User: What chemical problem does this site on Haliscomenobacter shikimate kinase pose for a nanobody?

Advisor: It mixes hydrophobic side chains, charges of both signs and exposed loop backbone, so a binder must cover greasy surface without stranding polar groups. All structures and binding effects here are computed, and no design has been made or tested.

User: These are the sequences, each numbered sequentially rather than by an antibody scheme.

Target: MNVYLIGFMGSGKSYTGMQFAKALALPFVDLDTRMEKLEKRSIASIFETEGETYFRDLEAKTLRETLVDDPAIISCGGGTPCFFQNMDWINAHGLSIYLKADVSLLVKRLQKGQEQRPLIRGLDESELERFIASRLEAREPFYAQAKIVIIQEDNQSLLPQLLALYQQYLRDHA

Starting nanobody: DVQLQESGGGLVQAGGSLRLSCAASGSFLSFSAIGWWRQAPGKEREFVARISTEGIARLADSVKGRFTISIDSAENTLALQMNRLKPEDTAVYYCFAGNDYPYWGQGTQVTVSS

Predicted starting complex, target first:
Amino acid sequence: MNVYLIGFMGSGKSYTGMQFAKALALPFVDLDTRMEKLEKRSIASIFETEGETYFRDLEAKTLRETLVDDPAIISCGGGTPCFFQNMDWINAHGLSIYLKADVSLLVKRLQKGQEQRPLIRGLDESELERFIASRLEAREPFYAQAKIVIIQEDNQSLLPQLLALYQQYLRDHA
Amino acid sequence: DVQLQESGGGLVQAGGSLRLSCAASGSFLSFSAIGWWRQAPGKEREFVARISTEGIARLADSVKGRFTISIDSAENTLALQMNRLKPEDTAVYYCFAGNDYPYWGQGTQVTVSS
């Protein structure tokens, strides 16, 4: 059974996903990295050269191709659930887990590396907070459809809670 | 998809001024991020300026007091007024706008001779 990690940028999907995959002895797949390997260019280059329509088509196809592989922990891009009924597809074919972080935690994390991110470069803290809050509000209706929601707290590892909820899910759906 | 087109670049002597303009195929006010970046030869693209839909501007420290960013919602154009230009300002200047990912223009060359 594939596990799909869902959440806003800065929610720790890749970091937590790698730890979770290791604990379960499953492969870890980053959907963005897979797209980059298939296209032999960065996500930024794909978007800049081909545009959003091409990128979202590629994303949806790459997502669905994860069924061809052995079961894995898949980290989705922050926008992945919001297009082409991708969230419905994920819920029909695997276990979705939303790594939910509040706006203040996302601000703290995204301030690291803010200089390299054109969409948030130059925003002060309050502007960054409003930007994140607005974007998260638009995406929450998709993220909240996840089968499991984990609310993050600062300075705590998600791995024990994630393992416990995953094992409970397996027992309940055996 | 959005198309961005810069204009107004050129050759200017140090101390001179240039005004860059950017036109978009969609309304600039529909984007959450709007601004200008630049790339000098052999260097990474760097932030120059951004403006909010409410007209609040942020500029890089290296251009504060010399550059002004503005948006003309009636003409749907983004402008960068560059005053007291220095040779260090020589670069390709890129307009950007976006919500999830930035759209970039093709760039306009600005060359400041000493």
């Amino acid at each position: 059974m594939n596990v799909y990690l869902i959440g806003f940028m800065g929610s720790g999907k890749s970091y937590t996903g790698m730890q979770f995959a290791k604990a379960l002895a499953l492969p870890f797949v980053d959907l963005d990295t897979r797209m980059e390997k298939l296209e032999k260019r960065s996500i930024a280059s794909i978007f800049e050269t081909e545009g959003e329509t091409y990128f979202r088509d590629l994303e949806a196809k790459t997502l669905r191709e994860t069924l061809v592989d052995d079961p894995a922990i898949i980290s989705c891009g922050g926008g992945t659930p919001c297009f082409f009924q991708n969230m419905d597809w994920i819920n029909a074919h695997g276990l979705s887990i939303y790594l939910k972080a509040d706006v203040s935690l996302l601000v703290k994390r995204l301030q690291k590396g803010q200089e390299q991110r054109p969409l948030i470069r130059g925003l002060d803290e309050s502007e960054l907070e409003r930007f994140i809050a607005s974007r998260l509000e638009a995406r929450e209706p998709f993220y909240a459809q996840a089968k499991i929601v984990i609310i993050q707290e600062d300075n705590q590892s998600l791995l024990p809670q994630l393992l416990a909820l995953y094992q409970q899910y397996l027992r309940d759906h055996a | 998809d959005v198309q961005l087109q810069e204009s107004g670049g050129g050759l200017v002597q140090a101390g001179g001024s240039l005004r860059l303009s950017c036109a978009a195929s969609g309304s600039f006010l529909s984007f959450s991020a709007i601004g200008w970046w630049r790339q000098a030869p052999g260097k990474e693209r760097e932030f120059v300026a951004r403006i909010s839909t409410e007209g609040i501007a942020r500029l890089a420290d290296s251009v504060k007091g010399r550059f002004t960013i503005s948006i003309d919602s009636a003409e749907n154009t983004l402008a960068l007024q560059m005053n007291r230009l220095k040779p260090e300002d020589t670069a390709v200047y890129y307009c950007f706008a976006g919500n999830d990912y930035p759209y970039w223009g093709q760039g306009t060359q600005v060359t400041v001779s000493s």

What happens when the binder's CDR2 Arg58 goes to Asn?

Advisor: Predicted binding is weaker. Arg58 forms salt bridges with target Asp124 and Glu127. Asn instead hydrogen-bonds to Glu127 and the backbone of target Gly122, but a short, neutral amide probably cannot replace a cation beside two acids. Arg58 stays.

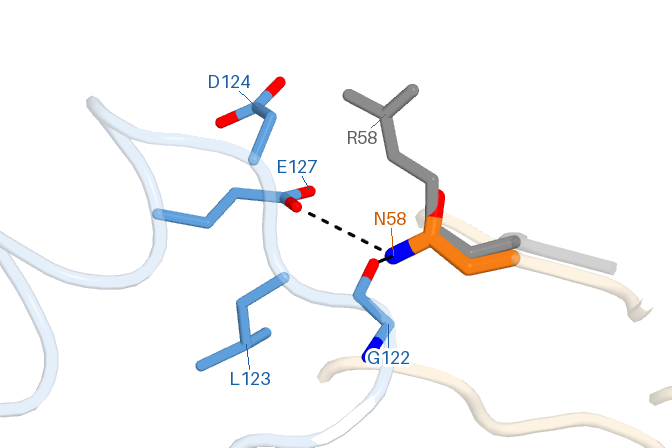
Arg58 to Asn near target Gly122, Asp124 and Glu127, with the old side chain gray, the new one orange and target residues blue. In every panel, a dashed line is a polar contact in that particular model; the discussion ignores those that don't recur across predictions.

User: What about Ser32 to Ala in CDR1 with Tyr101 to Phe in CDR3?

Advisor: This variant is predicted to boost binding and becomes the best design so far. Position 32 still lies against target Phe131, and ring 101 against target Ile43, Phe47 and Phe55. Each substitution removes a hydroxyl beside hydrophobic surface, which may ease burial, though their contributions cannot be separated.

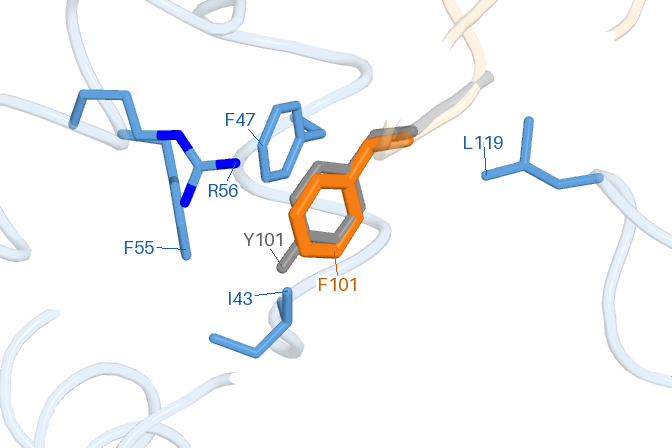
Tyr101 to Phe among target Ile43, Phe47 and Phe55.

User: And Arg50 to Gln in CDR2 with Tyr103 to His in CDR3?

Advisor: The pair is far inferior by the score and is dropped. Arg50 hydrogen-bonds to the backbone of target Leu119 and Arg121 and rests against Gly122 and Leu123, while Tyr103 hydrogen-bonds to target Glu52. The shorter replacements may not reach these partners, but the variant has no reliable placement to show this.

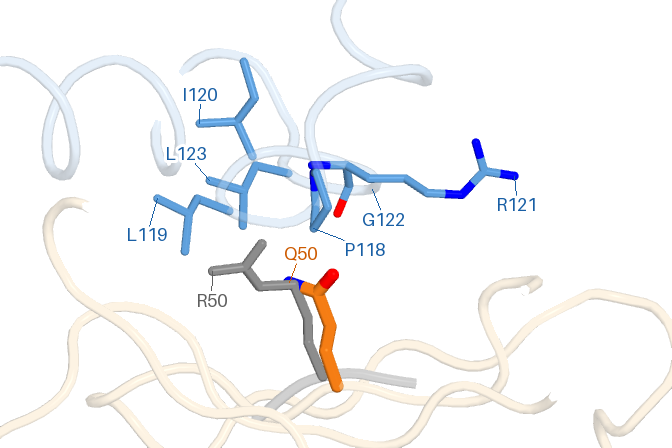
Arg50 to Gln beside the target loop from Pro118 to Leu123.

User: How do Phe96 to Thr and Asn99 to Arg, both in CDR3, fare?

Advisor: They are predicted to diminish binding sharply, so neither is kept. Phe96 only grazes target Pro118, and Asn99 brushes target Leu119, Phe131 and Arg135. The variant's binding mode is uncertain. Arg99 might repel Arg135, or losing the ring might unsettle CDR3.

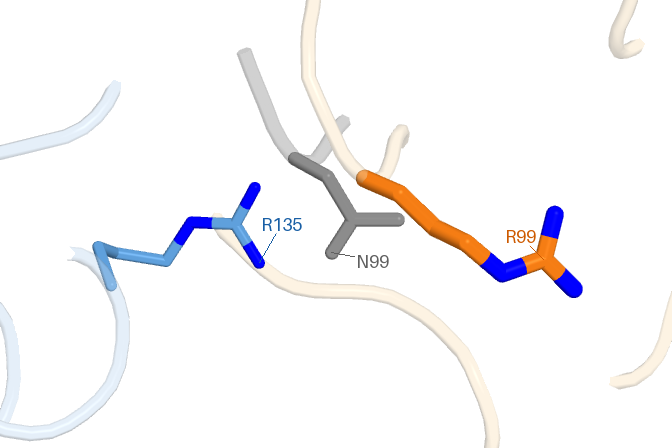
Asn99 to Arg near target Arg135, with the variant laid onto the earlier design's pose.

User: Suppose Phe101 goes to Thr.

Advisor: Predicted binding is much weaker, and Phe101 stays. Its ring nestles against target Ile43, Phe47 and Phe55, whereas the Thr variant cannot be placed with confidence. A small, partly polar side chain probably leaves that hydrophobic cluster poorly covered.

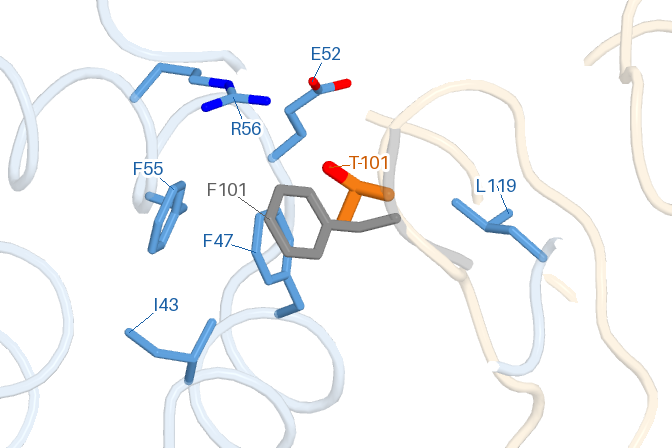
Phe101 to Thr beside target Ile43, Phe47 and Phe55.

User: What does Ile56 to Thr in CDR2 do?

Advisor: It is superior by the score, making this the best design so far. Both residues make only glancing contact with target Glu127, so the contacts do not explain the gain. A more polar side chain may simply suit this acidic edge.

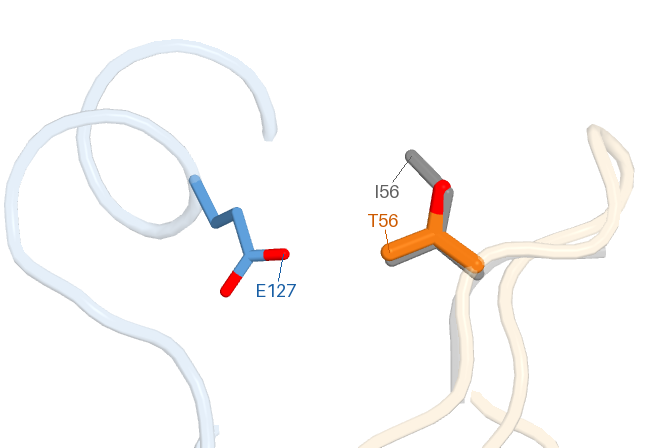
Ile56 to Thr near target Glu127.

User: What about Phe96 to Ser with Gly98 to Ile in CDR3?

Advisor: Together they are predicted to diminish binding greatly and are discarded. Phe96 and Gly98 lightly touch target Pro118 and Leu119, respectively, and no dependable pose emerges for the variant. Ser removes a ring, while Ile adds bulk and restricts the backbone; either could disturb the loop.

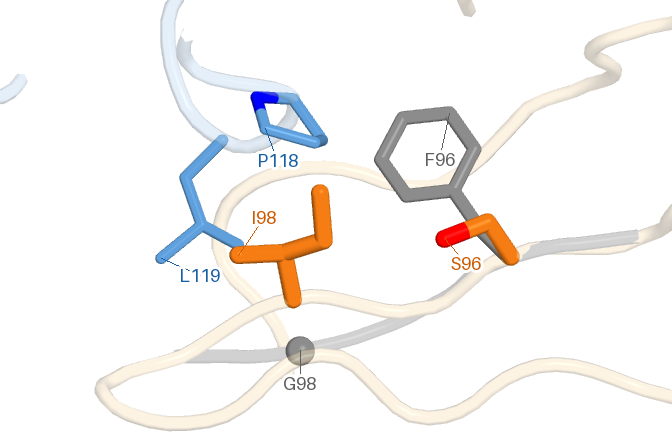
Gly98 to Ile and Phe96 to Ser near target Pro118 and Leu119, overlaid on the earlier design's pose.

User: And Glu54 to Ser in CDR2 with Phe96 to Tyr?

Advisor: Predicted binding is stronger, and both substitutions join the best design so far. Where Phe96 skims target Pro118, Tyr packs against it and hydrogen-bonds to its backbone. Position 54 has no consistent target contact before or after. The new hydrogen bond is a plausible explanation, but Ser54 could contribute indirectly.

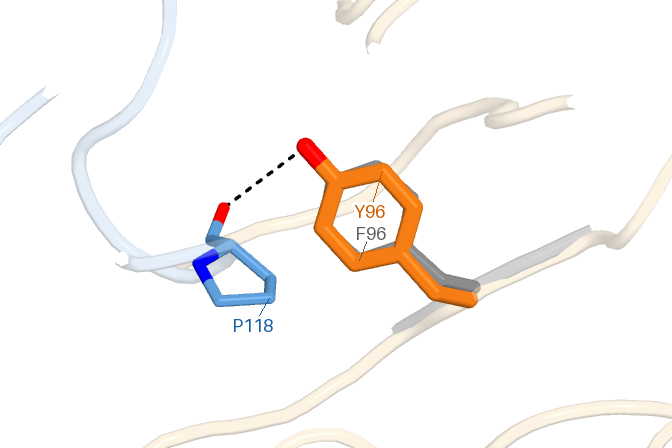
Phe96 to Tyr beside target Pro118.

User: How does Ala33 to Phe in CDR1 turn out?

Advisor: By the score it is far inferior, so Ala33 remains. Its methyl group sits against target Leu119, while the Phe variant has no trustworthy pose. The space probably cannot hold a ring, even with a hydrophobic neighbor.

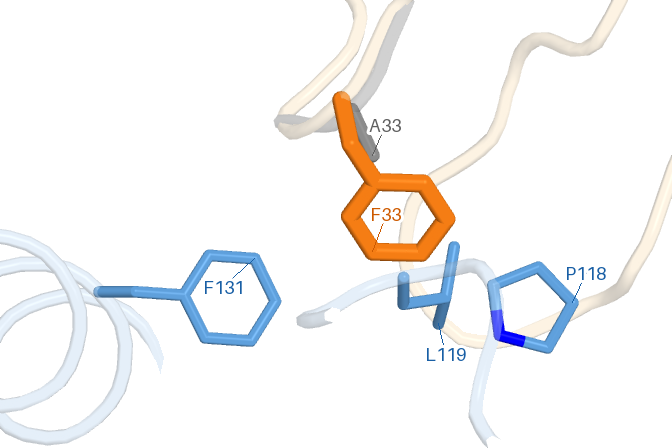
Ala33 to Phe near target Pro118, Leu119 and Phe131, overlaid on the earlier design's pose.

User: What follows from Tyr96 to Val with Tyr103 to Ser?

Advisor: Predicted binding is far weaker, and both tyrosines stay. Val96 loses the packing and backbone hydrogen bond with target Pro118. Ser103 loses the hydrogen bond to target Glu52 and only grazes target Phe47, which Tyr103 lies against. Both replacements seem too short, though their individual costs are unknown.

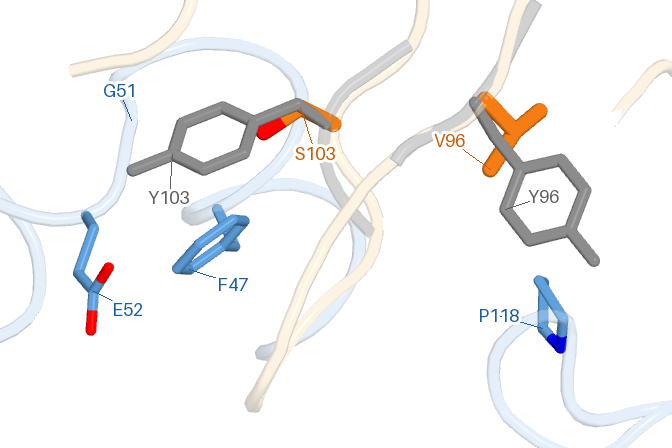
Tyr103 to Ser and Tyr96 to Val near target Phe47, Glu52 and Pro118.

User: What if Phe101 goes to Ala?

Advisor: That is predicted to diminish binding severely and is not kept. The ring that meets target Ile43, Phe47 and Phe55 is gone, and the pose becomes uncertain. Taken with Thr, this suggests that the position needs bulk as well as nonpolar character.

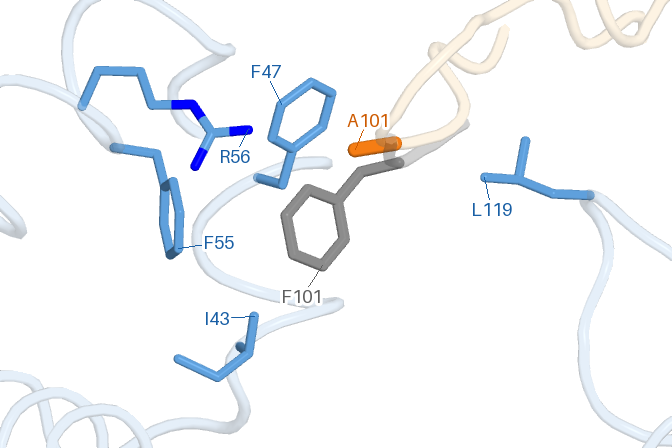
Phe101 to Ala beside target Ile43, Phe47 and Phe55, overlaid on the earlier design's pose.

User: And Asn99 to Asp?

Advisor: This variant is inferior by the score, so Asn99 remains. Asp makes the same faint contacts with target Leu119, Phe131 and Arg135, and gains no salt bridge. The contacts leave the loss unexplained, though an unpaired charge near hydrophobic groups may be costly.

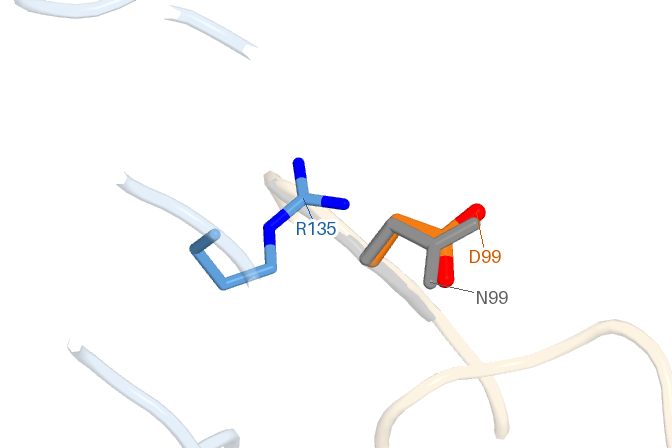
Asn99 to Asp near target Arg135.

User: How about Asn99 to Asp together with Phe101 to Leu?

Advisor: Predicted binding is weaker than for the best design so far, which stands. Asp99 keeps the same light contacts, and Leu, like Phe, packs against target Ile43, Phe47 and Phe55. Since Asp99 alone is also unfavorable, Leu's own effect is unclear, but it preserves contacts in keeping with a preference for hydrophobic bulk.

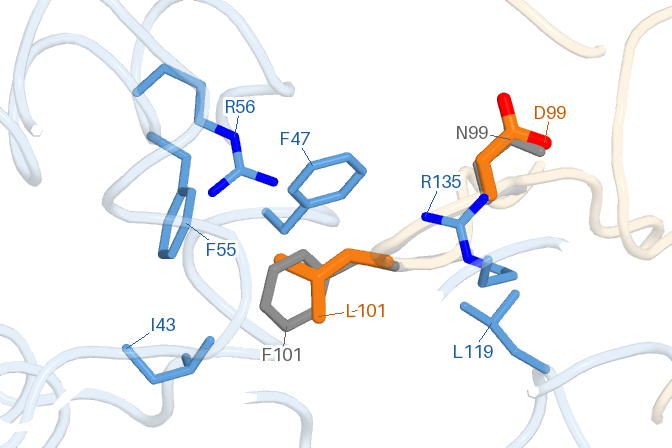
Phe101 to Leu and Asn99 to Asp near target Ile43, Phe47, Phe55 and Arg135.

User: What happens with Asp100 to Gln in CDR3?

Advisor: It is predicted to diminish binding greatly, and Asp100 stays. Asp forms salt bridges with target Arg56, Arg135 and Arg139, despite the like charge of target Glu52 nearby. Gln avoids that repulsion, hydrogen-bonds to Arg56 and Arg139, and packs against Arg139 and target Phe83. Binder Asn99 also gains a backbone hydrogen bond with Arg135. These gains apparently cannot replace a negative charge among arginines.

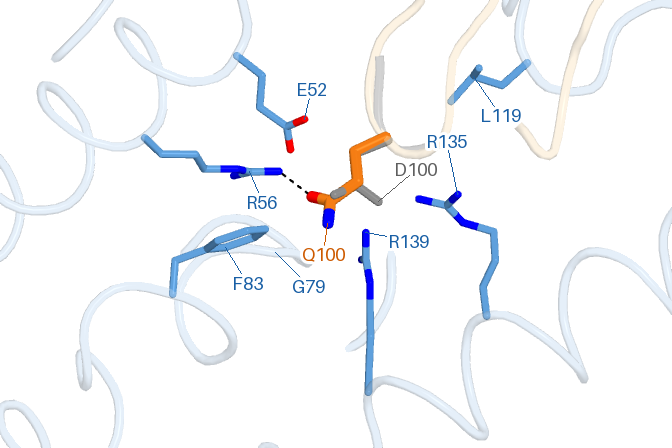
Asp100 to Gln among target Arg56, Phe83, Arg135 and Arg139.

User: And Arg50 to Pro with Asp100 to Glu?

Advisor: The combination is far inferior by the score and is set aside, with no convincing pose. Pro cannot donate Arg50's hydrogen bonds to the backbone of target Leu119 and Arg121. Glu keeps the charge but may overreach among the target's arginines. Either could be responsible.

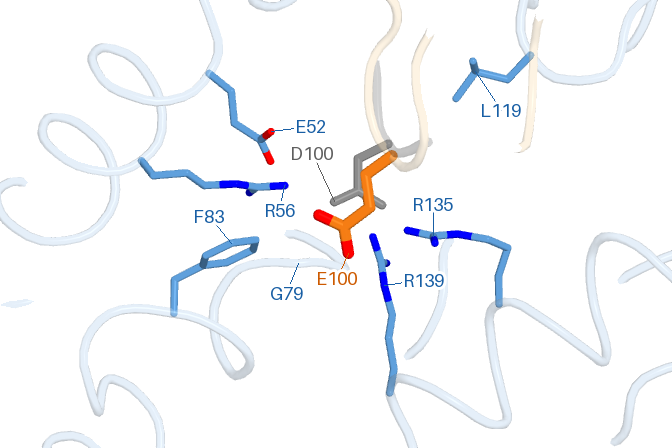
Asp100 to Glu near target Arg56, Arg135 and Arg139, overlaid on the earlier design's pose.

User: Which design is best overall?

Advisor: It carries Ser32 to Ala, Glu54 to Ser, Ile56 to Thr, Phe96 to Tyr and Tyr101 to Phe. Its predicted binding is much stronger than the starting nanobody's, with moderate confidence in the modelled interface.

Final nanobody: DVQLQESGGGLVQAGGSLRLSCAASGSFLSFAAIGWWRQAPGKEREFVARISTSGTARLADSVKGRFTISIDSAENTLALQMNRLKPEDTAVYYCYAGNDFPYWGQGTQVTVSS

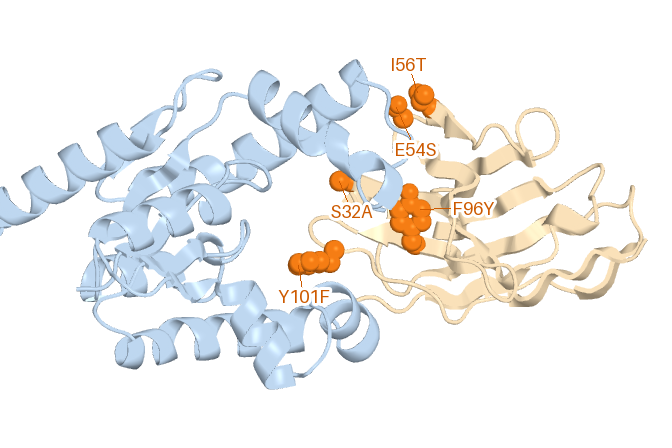
The whole final complex, with the target pale blue, the binder pale orange and side chains that differ from the start as orange spheres.

User: So what does this target want from a binder?

Advisor: The predictions favor an acid at binder position 100 facing the target's arginine cluster, a large hydrophobe at 101 against target Ile43, Phe47 and Phe55, and Arg58 paired with target Asp124 and Glu127. They also favor small Ala33 against target Leu119, neutral Asn99 and polar Thr56.

With less certainty, because these changed only in pairs, they favor Ala32 against target Phe131, Arg50 and Tyr96 bonding to the target's loop backbone, and Tyr103 reaching target Glu52. Binder Trp37, Phe47, Pro102 and Trp104 also pack against that loop, although they are never varied.

The predictions argue against trading the salt bridges at 58 or 100 for neutral hydrogen bonds, putting a small residue at 101, crowding 33 or adding charge at 99.